# A nanobody against a Knr4/Smi1-like protein, swap by swap

We began with a 115-residue nanobody that sat against a helical face of its target, a Knr4/Smi1-like domain-containing protein, and reached onto a neighbouring loop. Every structure and outcome here was computed, and none was measured in an assay.

Target sequence: MQMRDLVTQVVVERVKEYFADSPVGTSPLPAIRSPADAAALAELERRSGQTLEAGYREFLLLTDGLEGFSMLLLGCRDWEPGGMGEAAEEFRETVLDSEPEDVGVPLGAPLFPVAVNGDRSQGIFLIDTAGPAEERFWWTGEGDSFFFTGFADVLGFLTDAGSYNPKESLSS

Starting nanobody: QLQLVESGGGLVQAGGSMRLSCAASRNVDIFYWGWHRQAPGKQRELVAFILGDNTKYADSVKGRFTISRDNTKNTVYLQMNSLKVEDTAVYYCAAFDSKEIKWYWGQGTQVTVSS

This is the structural model for those sequences.
């Protein structure tokens, strides 16, 4: 499934949720943002301290962030002063204190937020473990731990587009 | 680029009817068609939408309003019956382009329902 189709599926599910709410519209429709340009992507990559995963880069070229169901999927613009990057950084600091080694994330591995919820209690990181693990994303917080190879898998999981059973630890 | 142009608004007495039209420059790759409205001092709210073959309505207009489309004319309609003063708002047509991953909005048309 192409990234464009996955983003469309997020919009479809959010429109359905909008009308299933009581009252209708409690969950706002997702705002689609202008695509990130090359300079914004280069700066985000520099900030991350790693190479952006190809699916996440493709996502940002369609929309520079997107309000997901329970989380904001962060874009380049969210790292501007006063943006939600600040909340994501606060959550990252919490995660660093929670001993990520317990689920197999090596000490010193880059953790770069790509999503955070409004309570700063859950988020998703772009990670680079330098192998042998191929997973590039870590969803954690509130007792959850899920690892995904690519951002397409994250979006597939968010939309519940079938059975998906991500690893809960890289140590297994 | 998609253009959306609303028409058909104006002044109507309570209990009356009015039909809004939204003329689009194309219908290819358009996944969602919707009507939204914004009353003075209030947030914009979704009134009705078409998603594939499905239509849905806000509770406040259900049974009174009907959304429809004519793909041969690239036009989406909102038939509004049994109008009430609280239906007074600027009405906006919206479309979602699944190829560009973009929302498009019309300029709005004023509907005023007098008692």
């Amino acid at each position: 499934m192409q990234m464009r189709d996955l983003v469309t599926q997020v919009v479809v599910e959010r429109v359905k949720e909008y009308f299933a709410d009581s009252p209708v519209g409690t969950s706002p429709l997702p705002a689609i943002r202008s695509p990130a340009d090359a300079a914004a992507l280069a700066e985000l990559e520099r900030r991350s301290g790693q190479t952006l995963e190809a699916g996440y880069r493709e996502f940002l070229l369609l929309t520079d962030g997107l309000e997901g169901f329970s989380m904001l999927l962060l874009g380049c613009r969210d790292w501007e002063p006063g943006g939600m990057g600040e909340a994501a950084e606060e959550f990252r600091e919490t995660v660093l204190d929670s001993e990520p080694e317990d689920v197999g994330v090596p000490l010193g591995a880059p953790l770069f937020p790509v999503a955070v919820n409004g309570d700063r209690s859950q988020g998703i990181f772009l990670i680079d473990t330098a192998g042998p693990a191929e997973e590039r994303f870590w969803w954690t917080g509130e007792g959850d731990s899920f690892f995904f190879t690519g951002f397409a898998d994250v979006l597939g999981f968010l939309t519940d587009a079938g059975s998906y059973n991500p690893k809960e630890s890289l140590s297994s | 680029q998609l253009q959306l142009v609303e028409s058909g608004g104006g002044l109507v007495q309570a209990g009356g009817s009015m039909r809004l039209s939204c003329a689009a420059s194309r219908n290819v790759d358009i996944f969602y068609w919707g009507w939204h409205r914004q009353a003075p001092g209030k947030q914009r709210e979704l009134v009705a939408f078409i998603l594939g073959d499905n239509t849905k309505y806000a509770d406040s207009v259900k049974g009174r309003f009907t959304i429809s489309r004519d793909n041969t004319k690239n036009t989406v309609y909102l038939q509004m019956n049994s109008l009430k003063v609280e239906d007074t708002a600027v009405y906006y047509c919206a479309a979602f382009d699944s190829k560009e991953i973009k929302w498009y909005w019309g300029q709005g048309t004023q509907v005023t329902v007098s008692s």

Numbering ran sequentially along each chain, without an antibody scheme. In CDR1, Phe31 and Tyr32 rested on the target's Val12 and Val15, respectively. Framework Leu46 joined Phe49 and Lys56 of CDR2 around target Phe19. In CDR3, Phe96 and Ile101 lay between the helix and target Ile32, while Trp103 met the loop at target Leu29 and Pro30. Each step was made on the incumbent, the best design so far, and compared with it.

## Ile101Lys

Ile101Lys, in CDR3, was predicted to impair binding. The isoleucine had nestled against the target's Arg4, Val7 and Ile32, whereas the lysine variant could not be placed reliably. A positive charge probably suited neither the greasy side chains nor the nearby arginine.

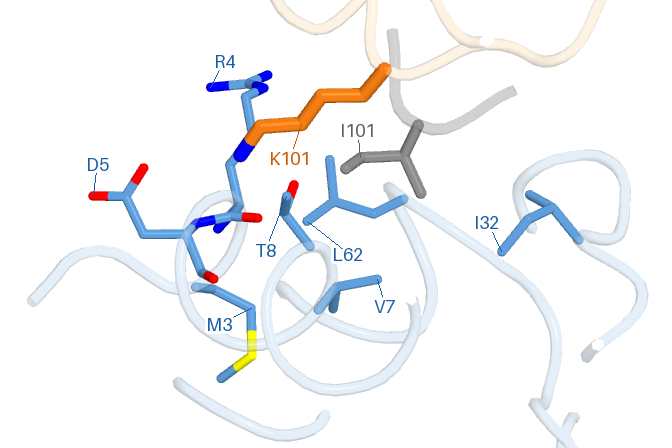
Ile101Lys is laid onto the earlier pose near target Arg4, Val7 and Ile32, with the old side chain gray, the new one orange and the target's residues blue. In every panel, a dashed line is a polar contact in that particular model; the text goes by what most predictions agree on, which may be fewer bonds.

## Ser98Pro

Ser98Pro, in the same loop, came out behind in the prediction. Serine had only grazed target Arg4 and Thr8, and the variant's placement was uncertain, so contacts explained little. Proline may have restricted the backbone shape that CDR3 needed.

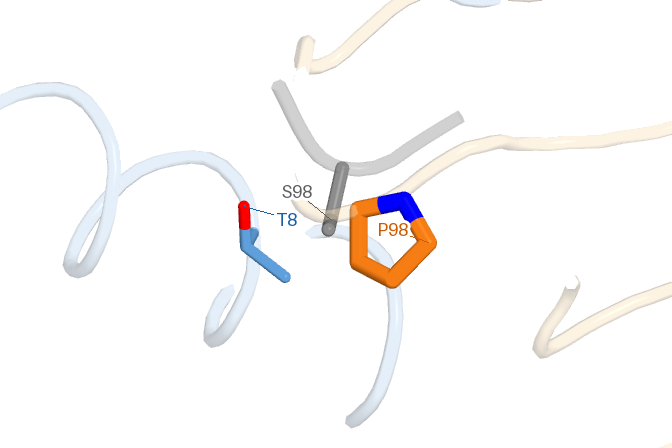
Ser98Pro is shown beside target Thr8.

## Gly52Asp/Asn54Thr

The CDR2 pair Gly52Asp/Asn54Thr was predicted to improve binding greatly, and this variant became the incumbent. Neither position touched the target consistently, before or after. Elsewhere, binder Leu51 gained contact with target Val12, Phe96 with target Thr8, and Trp103 with target Val11. The effect was presumably indirect, perhaps through the shape of CDR2, and neither swap could be credited alone.

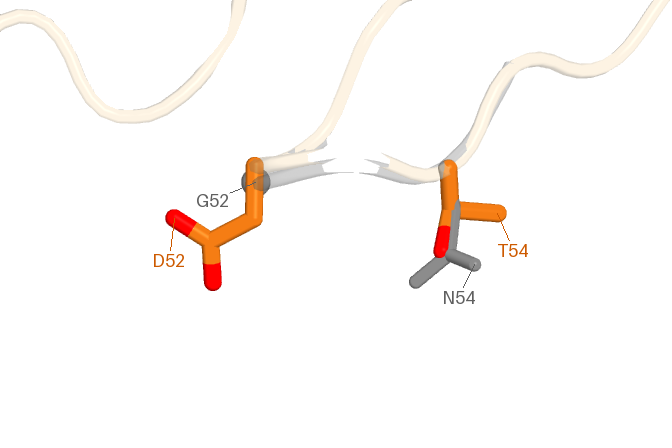
Gly52Asp/Asn54Thr is shown with the old binder laid onto the new pose and no target residue near enough to draw.

## Phe49Lys/Trp103Tyr

With Phe49Lys in CDR2 and Trp103Tyr in CDR3, the nanobody was predicted to bind far more weakly. Phe49 had covered target Val15 and Phe19. Trp103 had touched target Val11, Leu29 and Ile32 and hydrogen-bonded to the backbone of Pro30. No dependable pose emerged, and with two hydrophobic patches altered together, this step could not apportion the blame.

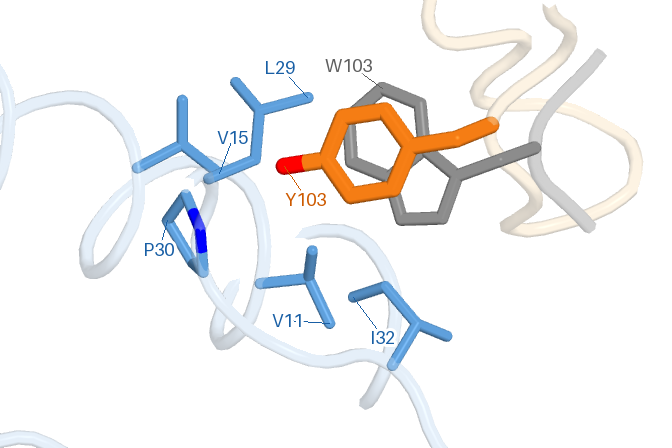
The Trp103Tyr swap is shown among target Val11, Val15, Leu29, Pro30 and Ile32.

## Tyr32Gly

Tyr32Gly, which removed a CDR1 side chain, was predicted to destabilize the complex severely. The ring had leaned on target Val15, and glycine made no lasting contact. CDR3 suffered too: Phe96 lost target Ile32, Ser98 lost target Thr8, and Trp103 lost target Val11. That suggested the ring also helped seat the neighbouring loop.

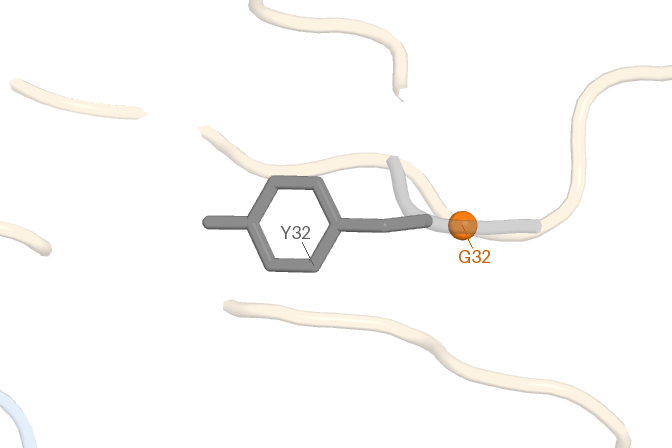
Tyr32Gly is shown with the old binder laid onto the new pose and no target residue within drawing range.

## Trp103Tyr

On its own, Trp103Tyr came out far behind in the prediction. Tyrosine kept target Ile32 but gave up Val11, Leu29 and the hydrogen bond to Pro30. Binder Tyr32 and Leu51 also parted from target Val15 and Lys16, respectively. The smaller ring apparently could not span helix and loop, and its hydroxyl did not stand in for the indole NH.

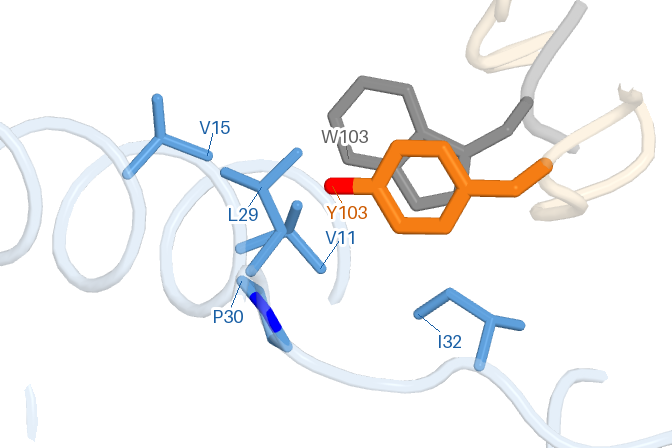
Trp103Tyr is shown with target Val11, Leu29, Pro30 and Ile32.

## Trp103Phe

Trp103Phe was predicted to be very harmful. Where tryptophan had bridged target Val11 and the loop, the variant had no trustworthy pose. Phenylalanine lacks tyrosine's hydroxyl, so that group was unlikely to be the shared problem. The site seemed to call for the indole's size, its hydrogen bond, or both.

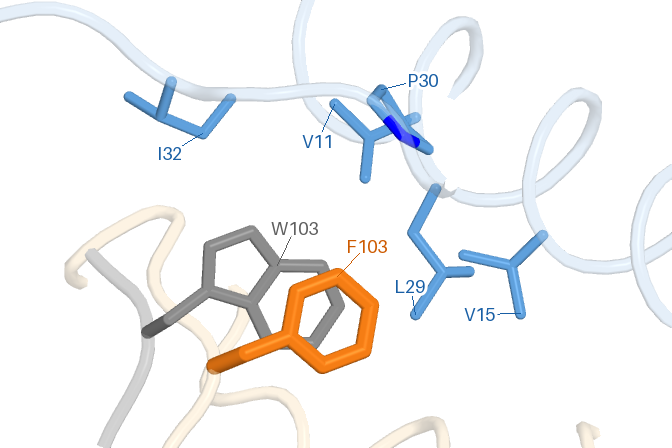
Trp103Phe is shown with target Val11, Leu29, Pro30 and Ile32.

## Tyr32Phe/Ile101Leu

Together, Tyr32Phe/Ile101Leu were predicted to be harmless but brought no clear gain, so the incumbent stayed. Phe32 still rested on target Val15, suggesting that the hydroxyl was dispensable. Leu101 kept target Arg4 and Val7 and traded Ile32 for Leu62. Both swaps preserved hydrophobic bulk, which probably explained the tolerance.

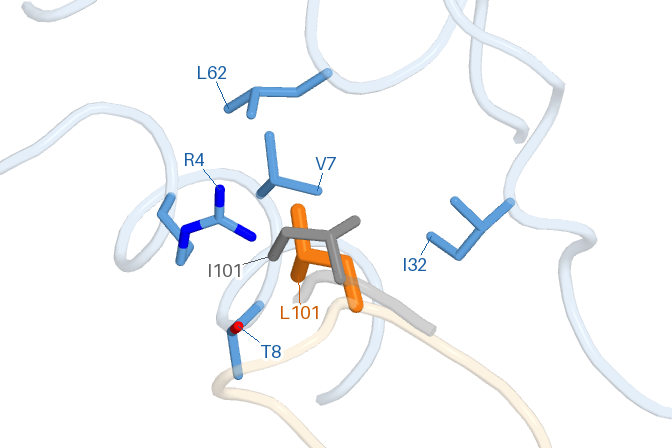
The Ile101Leu swap is shown near target Arg4, Val7, Ile32 and Leu62.

## Leu51Ile

Leu51Ile, in CDR2, came out ahead in the prediction and joined Asp52 and Thr54 in the incumbent. Both isomers touched target Val12 and Lys16, so the contacts did not explain the gain. Isoleucine branches closer to the backbone and may have fitted the helix surface more snugly.

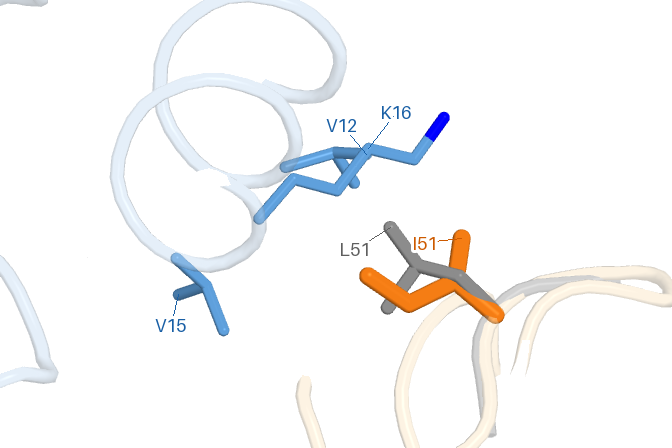
Leu51Ile is shown against target Val12, Val15 and Lys16.

## Phe96Lys/Lys99Trp

The CDR3 pair Phe96Lys/Lys99Trp was predicted to impair binding greatly. Phe96 had covered target Thr8, Val11 and Ile32, and Lys99 had made a backbone hydrogen bond to target Arg4. The variant could not be positioned with confidence. Burying a charge in place of the ring was a plausible cause, although the bulky tryptophan could also have contributed.

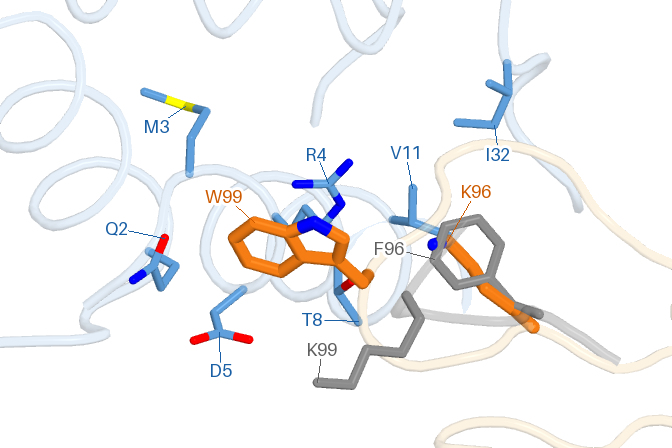
Phe96Lys/Lys99Trp is laid onto the earlier pose near target Arg4, Thr8, Val11 and Ile32.

## Phe49Lys/Ile51Leu

Phe49Lys/Ile51Leu, both in CDR2, came out far behind in the prediction. Phe49 had lain across target Val15, Lys16 and Phe19. Lysine instead hydrogen-bonded to the backbones of target Phe19 and Ser22 and touched Phe19 and Val24. The pose shifted: Leu51 traded target Val12 for Phe19, CDR1 moved along the helix, and binder Leu46 and Ala58 lost target Phe19.

Leucine at 51 had trailed isoleucine by a smaller margin, so the lysine probably added much of the damage. Its new hydrogen bonds seemed a poor exchange for aromatic packing.

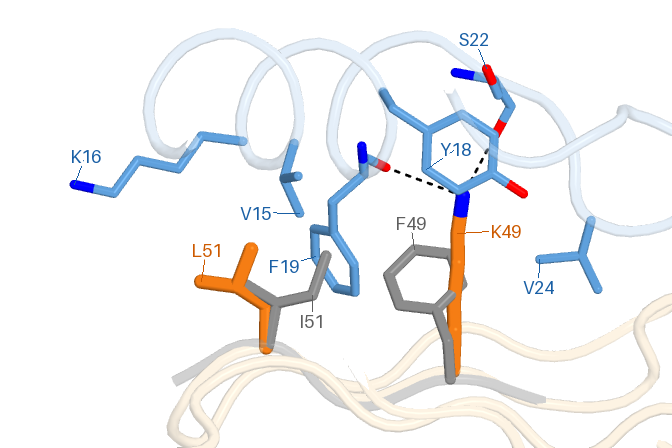
Phe49Lys/Ile51Leu is shown with the old binder laid onto the new pose, near target Val15, Lys16, Phe19, Ser22 and Val24.

## Tyr32Trp/Trp103Tyr

Exchanging the CDR1 and CDR3 rings through Tyr32Trp/Trp103Tyr was predicted to destabilize the complex strongly. In the incumbent, both had touched target Val15 and Leu29, but the variant had no reliable placement. Trp103Tyr had already been costly alone, so we could say only that tryptophan at 32 did not rescue it.

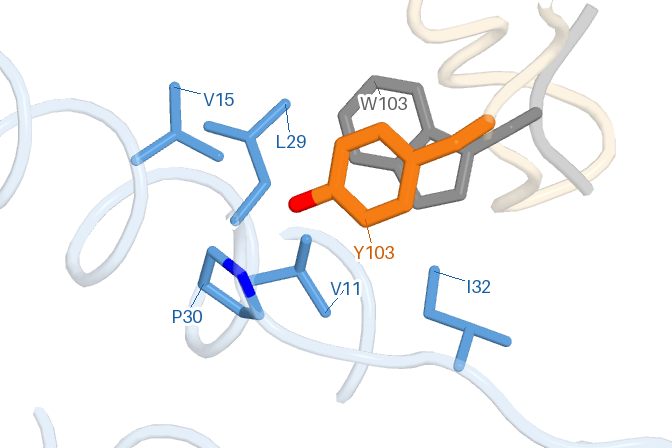
The Trp103Tyr half of the pair is shown near target Val11, Val15, Leu29 and Pro30.

## Ile51Glu

The Ile51Glu variant was predicted to bind much more weakly. Glutamate kept target Val12 but lost Lys16, despite their opposite charges, and binder Trp103 lost target Leu29. Isoleucine and leucine had probably been using the lysine's hydrocarbon stem as a nonpolar surface, which a carboxylate would suit poorly.

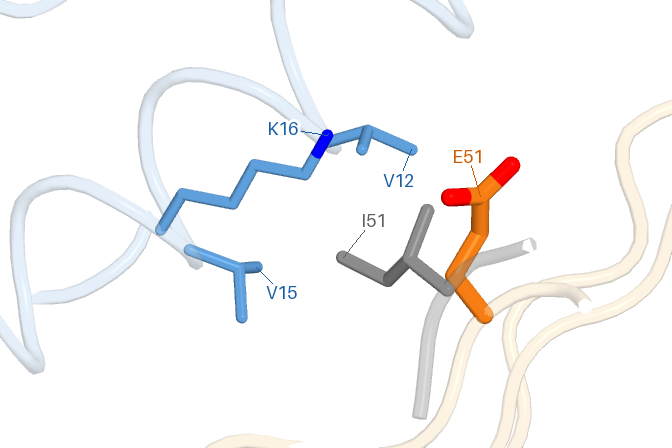
Ile51Glu is shown against target Val12, Val15 and Lys16.

## Tyr32Arg

Back in CDR1, Tyr32Arg was predicted to be very harmful. Tyrosine had sat against target Val15 and Leu29, and with arginine the pose was left uncertain. Taken with the glycine and phenylalanine variants, this pointed to a need for an uncharged ring on that hydrophobic patch.

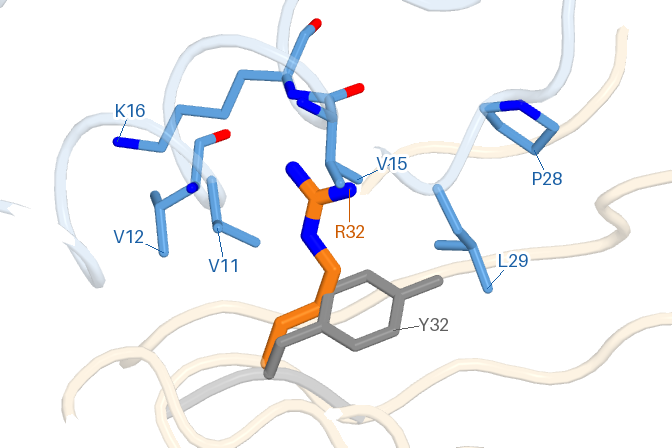
Tyr32Arg is laid onto the earlier pose near target Val15 and Leu29.

## Trp103Tyr alongside Ile51

Trp103Tyr, now made on the incumbent carrying Ile51, was again predicted to impair binding greatly. Tryptophan had reached target Val11, Val15 and Leu29 and bonded to the Pro30 backbone, while tyrosine touched only Ile32. Binder Phe49 also lost target Lys16, and Ala58 lost target Phe19. The change in CDR2 had apparently made the indole no easier to replace.

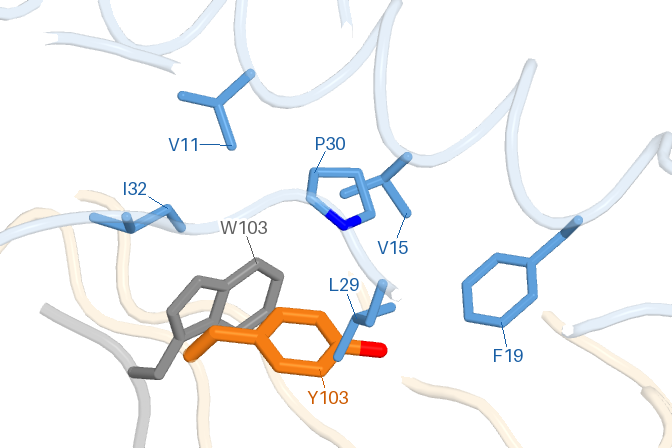
Trp103Tyr is shown among target Val11, Val15, Leu29, Pro30 and Ile32.

## Gly52Asp/Asn54Thr/Leu51Ile

The best design of the series carried Gly52Asp/Asn54Thr/Leu51Ile and came out far ahead of the start in the prediction. Its interface was modelled with moderate confidence.

Its sequence: QLQLVESGGGLVQAGGSMRLSCAASRNVDIFYWGWHRQAPGKQRELVAFIIDDTTKYADSVKGRFTISRDNTKNTVYLQMNSLKVEDTAVYYCAAFDSKEIKWYWGQGTQVTVSS

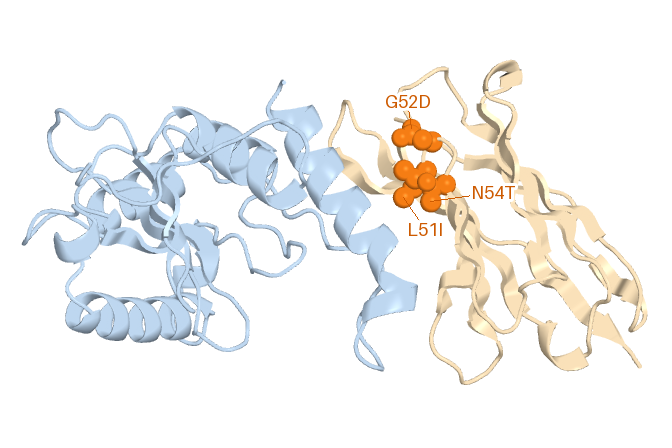
The whole complex is shown with the target pale blue, the binder pale orange and the side chains that differ from the start as orange spheres.

## What this target asked of a binder

The predictions favored hydrophobic cover for the target's helical face, from Val7 to Phe19, and for Leu29 and Ile32 in its loop. On the binder, they favored tryptophan at 103, bridging helix and loop and bonding to the target's Pro30 backbone. Position 32 suited tyrosine and 101 isoleucine, with phenylalanine and leucine tolerated as a pair, while 51 preferred isoleucine to leucine. Phenylalanines at 49 and 96 appeared worth keeping, though each was changed only in double swaps. Asp52 and Thr54 were favored together, despite making no steady contact.

The predictions argued against charges at the hydrophobic positions, even beside an opposite charge on the target. They also argued against smaller rings at 103, glycine at 32 and proline at 98.